# Mutating a nanobody against a Clostridiaceae spore coat protein

The target was a spore coat protein from a Clostridiaceae bacterium, possibly a single domain of it.

Target sequence: MTKIGDKEIMYTLLNEHKVCASSLTNLILESSNQALRNDAAGILSRTFQHQKTIFDVMAQKGWYTVQQASPQDIYNARTETSKIQSSIGQM

Starting nanobody (numbered sequentially, without an antibody scheme): QVQLQESGGGLVQAGGSLRLSCAASGTTSILPFMGWYRQAPGKERELVAGIGLMYSTLYADSVKSRFTISRDNAKNTVYLQMNSLKPEDTAVYYCAALELDGSLPLYWGQGTQVTVSS

Computed backbone of the complex, before any changes:
Amino acid sequence: MTKIGDKEIMYTLLNEHKVCASSLTNLILESSNQALRNDAAGILSRTFQHQKTIFDVMAQKGWYTVQQASPQDIYNARTETSKIQSSIGQM
Amino acid sequence: QVQLQESGGGLVQAGGSLRLSCAASGTTSILPFMGWYRQAPGKERELVAGIGLMYSTLYADSVKSRFTISRDNAKNTVYLQMNSLKPEDTAVYYCAALELDGSLPLYWGQGTQVTVSS
């Protein structure tokens, strides 16, 4: 993709995948049917992969400024995630 | 492999209408992006209209309000309704589509001529 409008196309696709992910998350959380939840979770995982592909292309082309996380930022995020996982495990 | 086939081009008088269609084959997946580009003699190919799988649309300013893009995901087909055509809309119109496979080239149709006479 190398023509005028490529940035706008990729931004549109990126936004559509973000909306799709949010909708699938809500569907999963509102469903008591385990088969539906499993199917939607699989689609959600693929949606994440597609969003990452679009995001990386945009970052590589300089269409999106990517702020580098410091080692401390990564450590803090992992620590907070571990606290959440522990809290969920005790419920 | 995705293959794109356009139809609906032709000669029309200014103020007239045409409807372009483009069917995708060679895939069972709903394509994340489909659209129409055009190329007039001596000019670069430009995006006219595009549509995402969740129906988000993009339009060139020069065609806004006159052209409408739509898609039928069950048929893997995109349409361009062109109303109030002007001589400056004369070009070869190309269907384009994108798959998300890690390298992101657009697939292109063969093109269909649209000629708008005064």

All structures and binding effects here are model predictions, and experiments might show something different.

## Ser56Met + Leu58Ile + Leu100Ile + Leu104Trp

In the nanobody's CDR2, Ser56 hydrogen-bonded to target Glu16 and Leu58 touched target Ile9. In CDR3, Leu100 lay against target His50 and Ile54, and Leu104 against Met10 and Val57.

The variant ranked worse, and its pose shifted. Trp104 reached more of the target, but Ile100 lost His50 and Met56 kept only backbone hydrogen bonding to Glu16. Losing the serine hydroxyl may have contributed.

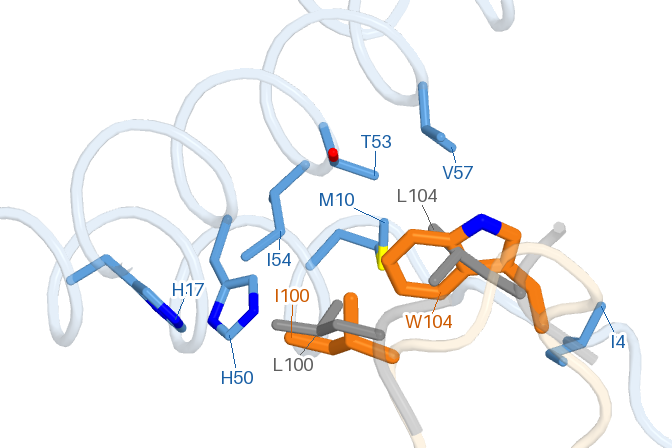
Leu104Trp and Leu100Ile near target Met10, His50, Ile54 and Val57, with old side chains gray, new ones orange and target residues blue. Here and below, any dashes link polar atoms that lie close in one sampled model; the description keeps to bonds found in a majority of the models.

## Gly102Ala + Leu104Ala

Gly102 in CDR3 had no persistent contact, while Leu104 covered target Met10 and Val57.

Predicted binding was essentially unchanged, so the parent sequence stayed. Ala104 kept only Val57, and Ala102 grazed the target. CDR2 lost Tyr55's hydrogen bond but picked up target His17 and Thr12, which may have offset the smaller side chain.

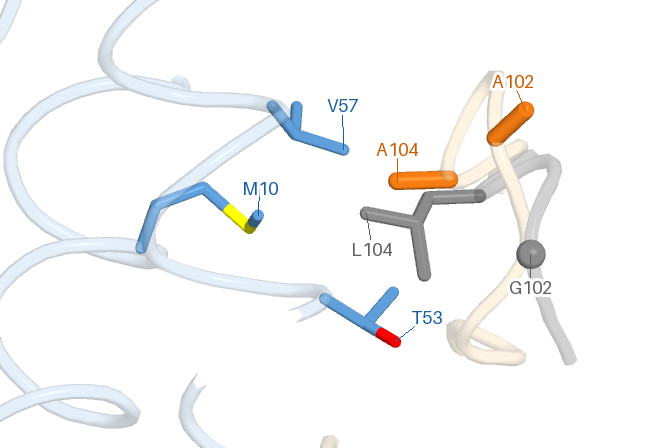
Leu104Ala and Gly102Ala beside target Met10, Thr53 and Val57.

## Phe33Met + Met54Arg + Leu58Ile + Leu104Trp

Phe33 in CDR1 rested on target Ile9 and Leu13, and Met54 in CDR2 on target Glu16 and Cys20. Leu58 and Leu104 made the hydrophobic contacts already described.

This combination was computed to be highly unfavorable. The model could not place it reliably, so no single mutation could be blamed.

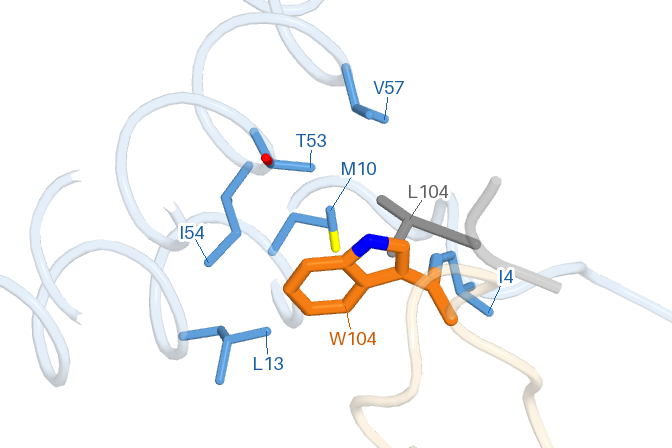
Leu104Trp with target Ile4, Met10, Ile54 and Val57.

## Met54Arg

Besides touching target Glu16 and Cys20, Met54 made a backbone hydrogen bond to Glu16.

By the model, the variant was less likely to bind. Arg54 kept that bond but traded Cys20 for Val19 and formed no salt bridge with the glutamate. A nonpolar side chain probably suited the surface around Cys20 better.

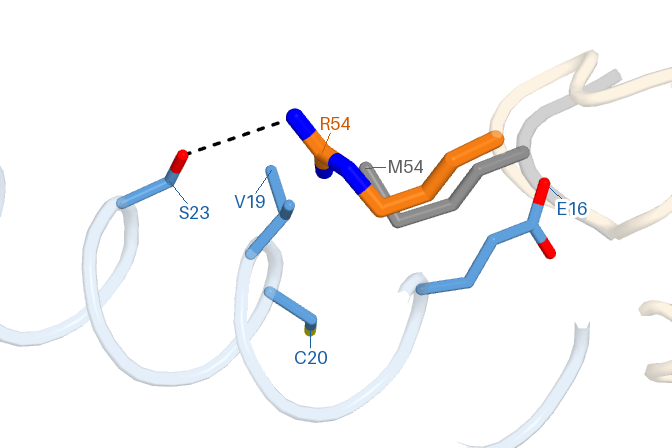
Met54Arg near target Glu16, Val19 and Cys20.

## Gly52Lys

Gly52 in CDR2 only brushed target Glu16.

Lysine was predicted to destabilize the complex severely, and no dependable pose emerged. Despite the nearby negative charge, there may have been no room for it, or the loop may have needed glycine's backbone freedom.

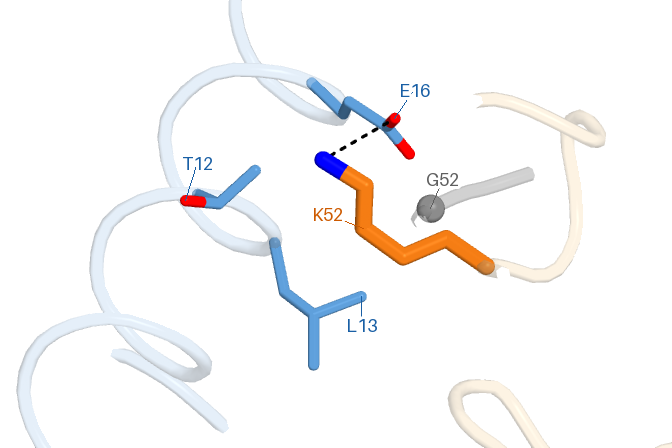
Gly52Lys beside target Thr12, Leu13 and Glu16.

## Ser56Thr + Leu100Val

Ser56 bonded to target Glu16 through both backbone and side chain, and Leu100 touched target His50 and Ile54.

The pair improved predicted binding and became the parent sequence. Thr56 preserved the hydrogen bonding and added contact with target Thr12, plausibly through its extra methyl group. The shorter Val100 sat against His50 and Thr53. Either mutation could have supplied the gain.

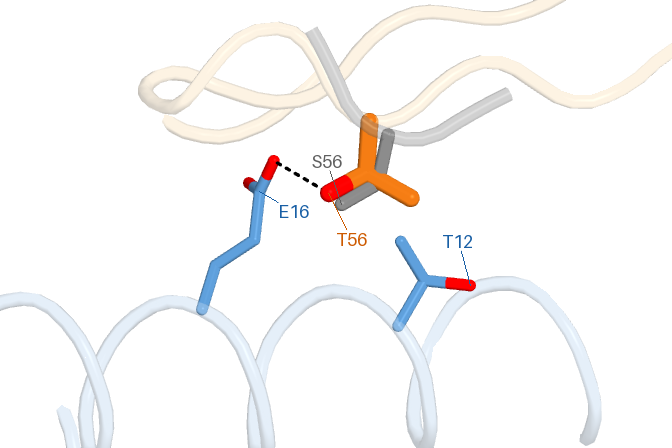
Ser56Thr with target Thr12 and Glu16.

## Leu58Phe + Leu104Tyr

In the new parent sequence, Leu58 touched target Ile4 and Ile9, while Leu104 met target Met10, Thr53, Ile54 and Val57.

The aromatic pair was computed to be unfavorable. Phe58 added Thr12, but Tyr104 lost Ile54, and the nanobody's Pro32 moved from target Leu13 to His17. The rings may have nudged the loops out of their earlier fit.

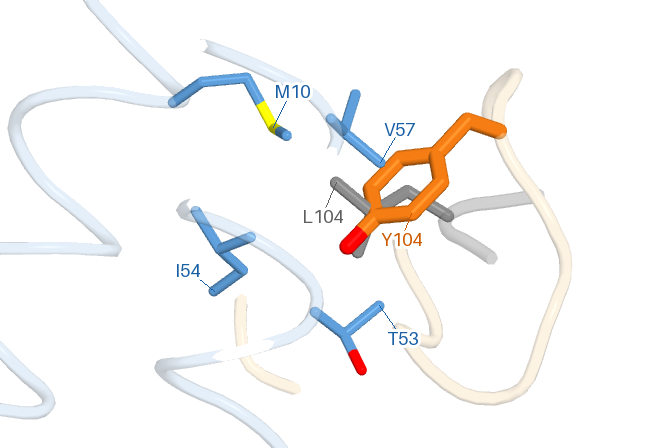
Leu104Tyr against target Met10, Thr53, Ile54 and Val57.

## Leu53Glu + Tyr59Lys + Ser103Gly + Leu104Ile

Leu53 in CDR2 offered target Glu16 a backbone hydrogen bond. Tyr59 and Ser103 skimmed target Ile4 and Thr53, respectively, and Leu104 occupied its hydrophobic patch.

The variant ranked about level with the parent sequence and was not kept. Glu53 gained hydrogen bonds to target His17 and His50, and Ile104 retained leucine's partners. Losses at the nanobody's Pro32, Tyr55 and Val100 may have cancelled any benefit.

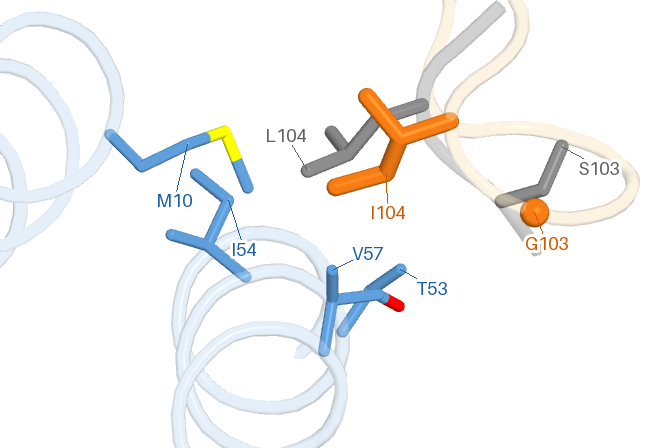
Leu104Ile and Ser103Gly near target Met10, Thr53, Ile54 and Val57.

## Pro32Ala + Tyr55Leu + Asp101Gly + Leu104Ile

Pro32 in CDR1 touched target Leu13, and the Tyr55 backbone bonded to target Glu16. In CDR3, Asp101 had no lasting partner, and Leu104 lay on the patch around target Met10.

These mutations were predicted to stabilize the complex, and all were carried forward. Ala32, Leu55 and Ile104 kept their predecessors' contacts. Gly101 made a new backbone hydrogen bond to target Thr53, while Val100 gained one to His50 and also reached Ile54. Glycine may have let CDR3 settle closer to that helix, though its effect was not isolated.

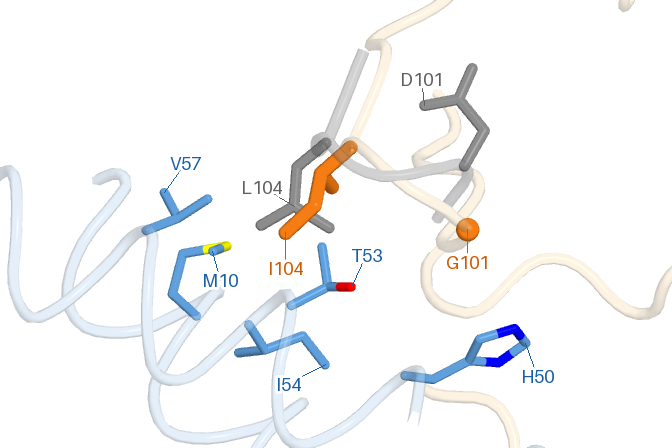
Leu104Ile and Asp101Gly with target Met10, His50, Thr53 and Val57.

## Gly52Val + Thr56Ile + Tyr59Gln + Gly101Lys

Gly52 and Tyr59 had only marginal contacts, whereas Thr56 hydrogen-bonded to target Glu16 and Gly101 to target Thr53.

Predicted binding was sharply reduced, with no trustworthy pose. Removing the threonine hydroxyl and adding side chains at both glycines were all plausible causes.

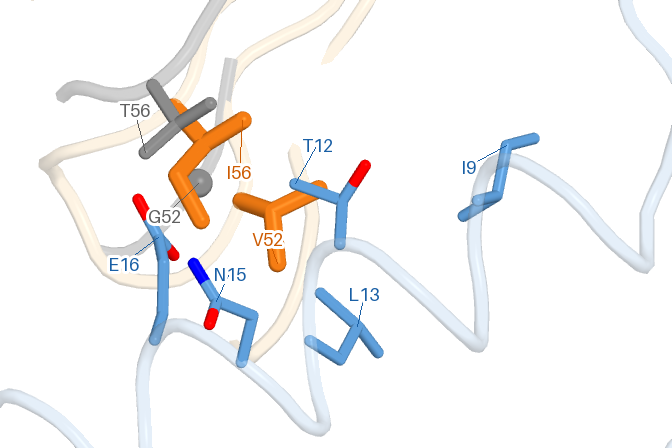
Thr56Ile and Gly52Val, overlaid on the parent sequence's pose, near target Thr12, Leu13 and Glu16.

## Leu53Phe + Leu58Val + Tyr59Asp + Gly101Trp

Leu53 and Gly101 made backbone hydrogen bonds to target Glu16 and Thr53, respectively. Leu58 touched target Ile4 and Ile9, and Tyr59 grazed Ile4.

The variant ranked far worse. Phe53 gained packing against target Glu16, His17 and Cys20, but Val58 left both isoleucines for Glu8 and Thr12. Asp59 and Trp101 held no stable contact, and CDR3 lost its backbone bonds to His50 and Thr53. Those losses probably outweighed the added packing.

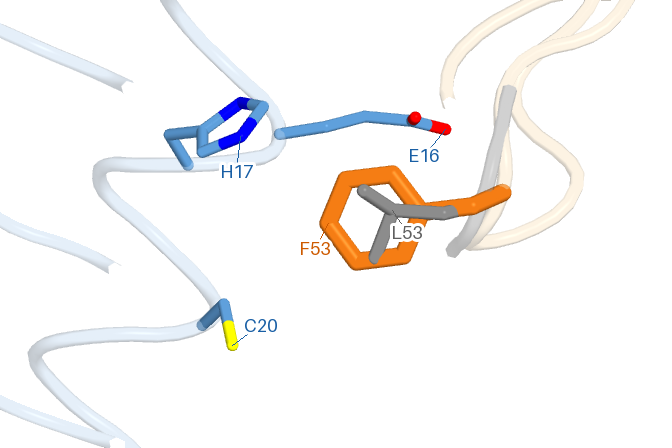
Leu53Phe beside target Glu16, His17 and Cys20.

## Leu55Ile

Leu55 in CDR2 engaged the target only through a backbone hydrogen bond to Glu16.

This isomer swap left the nanobody much less likely to bind, by the model, which found no convincing pose. The contacts did not explain it. Both tyrosine and leucine had been accommodated, so isoleucine's branching next to the backbone may have strained the loop.

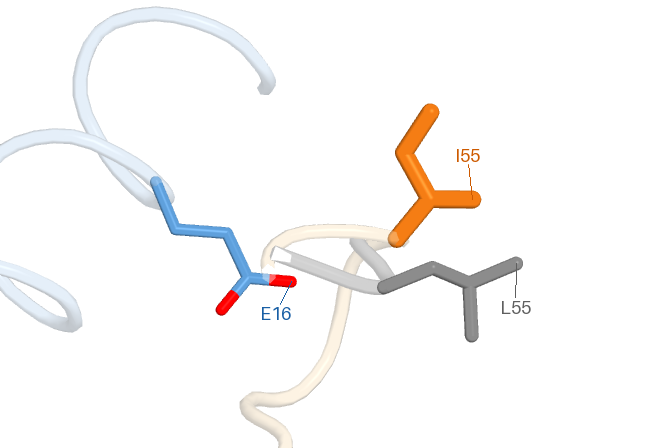
Leu55Ile with target Glu16.

## Leu58Gly + Ile104Asn

Leu58 covered target Ile4 and Ile9, and Ile104 covered target Met10, Thr53, Ile54 and Val57.

The pair was computed to be strongly unfavorable and could not be placed with confidence. Alanine had been tolerated at 104 in an earlier variant, so the likelier problems were a polar amide on that patch, the missing side chain at 58, or both.

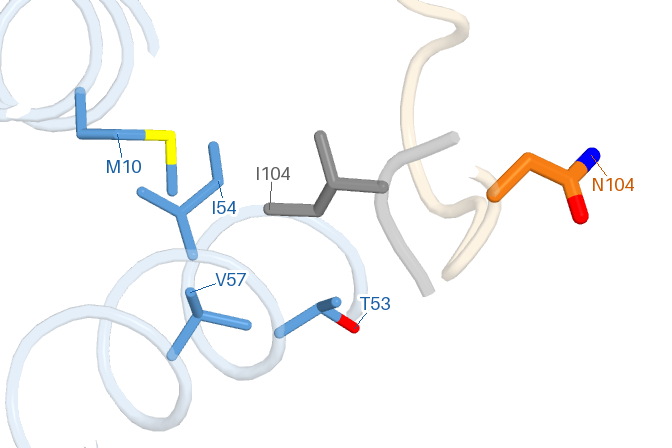
Ile104Asn, overlaid on the parent sequence's pose, facing target Met10, Thr53, Ile54 and Val57.

## Phe33Met

The Phe33 ring in CDR1 lay across target Ile9 and Leu13.

Predicted binding fell steeply. Met33 kept both partners and added Thr12, yet Met54 lost target Cys20 and Val100 lost target Thr53. The rigid ring may have braced the neighboring loops in a way that flexible methionine could not.

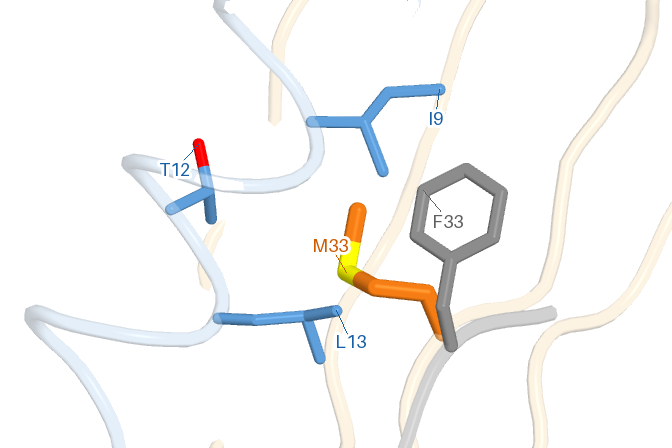
Phe33Met against target Ile9, Thr12 and Leu13.

## Phe33Thr + Gly52Tyr + Val100Leu + Gly101Asn

Phe33 sat on target Ile9 and Leu13, and Gly52 lay near Glu16. Val100 and Gly101 tied CDR3 to target His50 and Thr53.

The model ranked this variant far worse and gave no reliable pose. That agreed with earlier replacements of Phe33 and Gly52, although the CDR3 mutations could also have contributed.

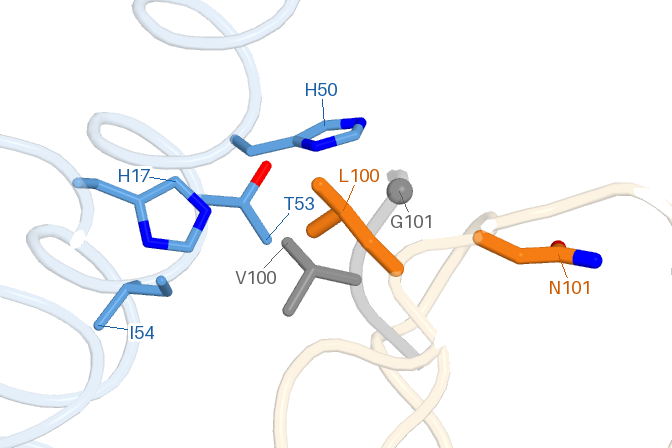
Val100Leu and Gly101Asn, overlaid on the parent sequence's pose, near target His50, Thr53 and Ile54.

## Phe33Trp + Gly52Ser + Met54Phe + Ile104Phe

Phe33, Met54 and Ile104 supplied packing around target Leu13, Cys20 and Met10, respectively, while Gly52 hardly reached Glu16.

Together, the mutations were predicted to destabilize the complex greatly, leaving its arrangement uncertain. Every side chain grew, so crowding was a reasonable guess.

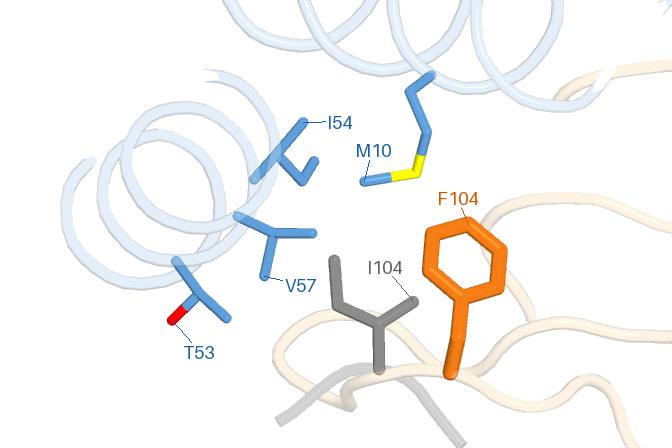
Ile104Phe, overlaid on the parent sequence's pose, with target Met10, Thr53, Ile54 and Val57.

## Phe33Met + Met54Asn + Val100Phe + Ile104Gln

These positions had provided nonpolar contacts across the CDRs, reaching target Ile9, Cys20, Ile54 and Val57, among others.

Binding was far less likely by the model, and no credible pose formed. Phe33Met had already been costly alone, and amides at 54 and 104 or bulk at 100 may have compounded it.

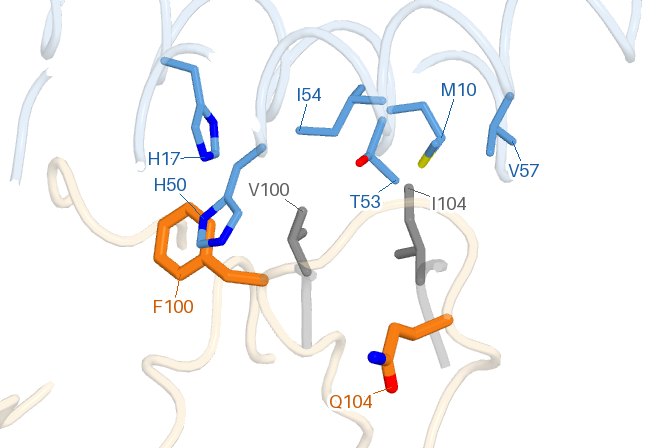
Val100Phe and Ile104Gln, overlaid on the parent sequence's pose, near target Met10, His50, Ile54 and Val57.

## Leu53Phe

Leu53 in CDR2 contributed only its backbone hydrogen bond to target Glu16.

The mutation was computed to be favorable and joined the parent sequence. Phe53 kept the bond and laid its ring against target Glu16, His17 and Cys20, apparently covering surface that leucine had left unused. It had made the same contacts alongside Leu58Val + Tyr59Asp + Gly101Trp, suggesting that those companions had masked its benefit.

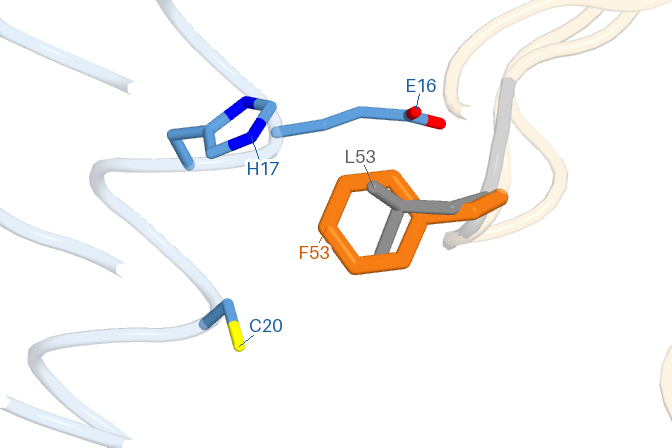
Leu53Phe against target Glu16, His17 and Cys20.

## Ser103Gly + Leu106Trp

In CDR3, Ser103 skimmed target Thr53 and Leu106 touched target Ile4.

Predicted binding hardly moved, and the parent sequence was retained. Gly103 stayed marginal, while Trp106 exchanged Ile4 for Ile9, seemingly an even hydrophobic trade.

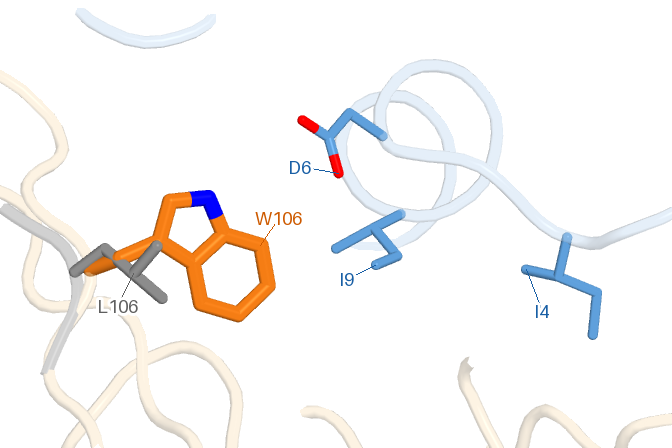
Leu106Trp near target Ile4, Asp6 and Ile9.

## The best design and what the target wants

The best design carried Pro32Ala + Leu53Phe + Tyr55Leu + Ser56Thr + Leu100Val + Asp101Gly + Leu104Ile. It ranked far better than the start, with moderate confidence in its predicted interface.

Final sequence: QVQLQESGGGLVQAGGSLRLSCAASGTTSILAFMGWYRQAPGKERELVAGIGFMLTTLYADSVKSRFTISRDNAKNTVYLQMNSLKPEDTAVYYCAALEVGGSIPLYWGQGTQVTVSS

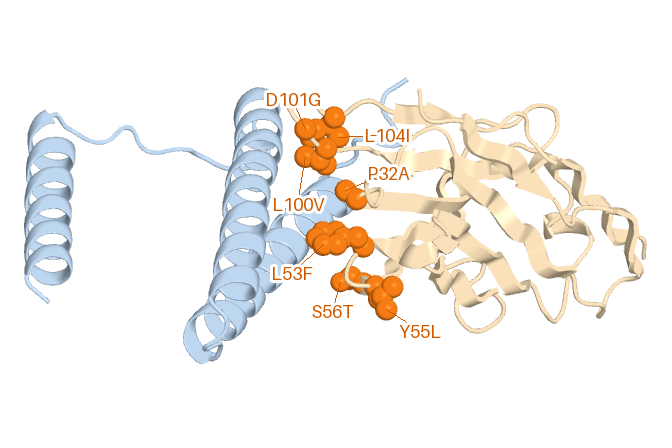
The final complex, with the target pale blue, the nanobody pale orange and side chains that differ from the start as orange spheres.

The predictions favored a CDR2 that held target Glu16 through backbone hydrogen bonds from positions 53 to 56, plus a small hydroxyl side chain at 56. Around that anchor, they preferred phenylalanine at 53 against target His17 and Cys20, and methionine over arginine at 54.

Target Ile9 and Leu13 were best served by the nanobody's Phe33, with Leu58 and framework Leu47 also covering Ile9. At target Ile4 and Lys3, the modelled complex added packing from Leu98 and Leu106 and a salt bridge from framework Glu44. In CDR3, the predictions favored compact residues: Val100 and Gly101 bonding through their backbones to target His50 and Thr53, and an aliphatic residue at 104 facing target Met10, Ile54 and Val57. These CDR3 preferences came only from combined mutations.

The clearest things to avoid, by the model, were lysine at 52, isoleucine at 55 and methionine at 33. Every variant that replaced Gly52 or Phe33, or put an aromatic or amide side chain at 104, ranked worse, though usually with other mutations present.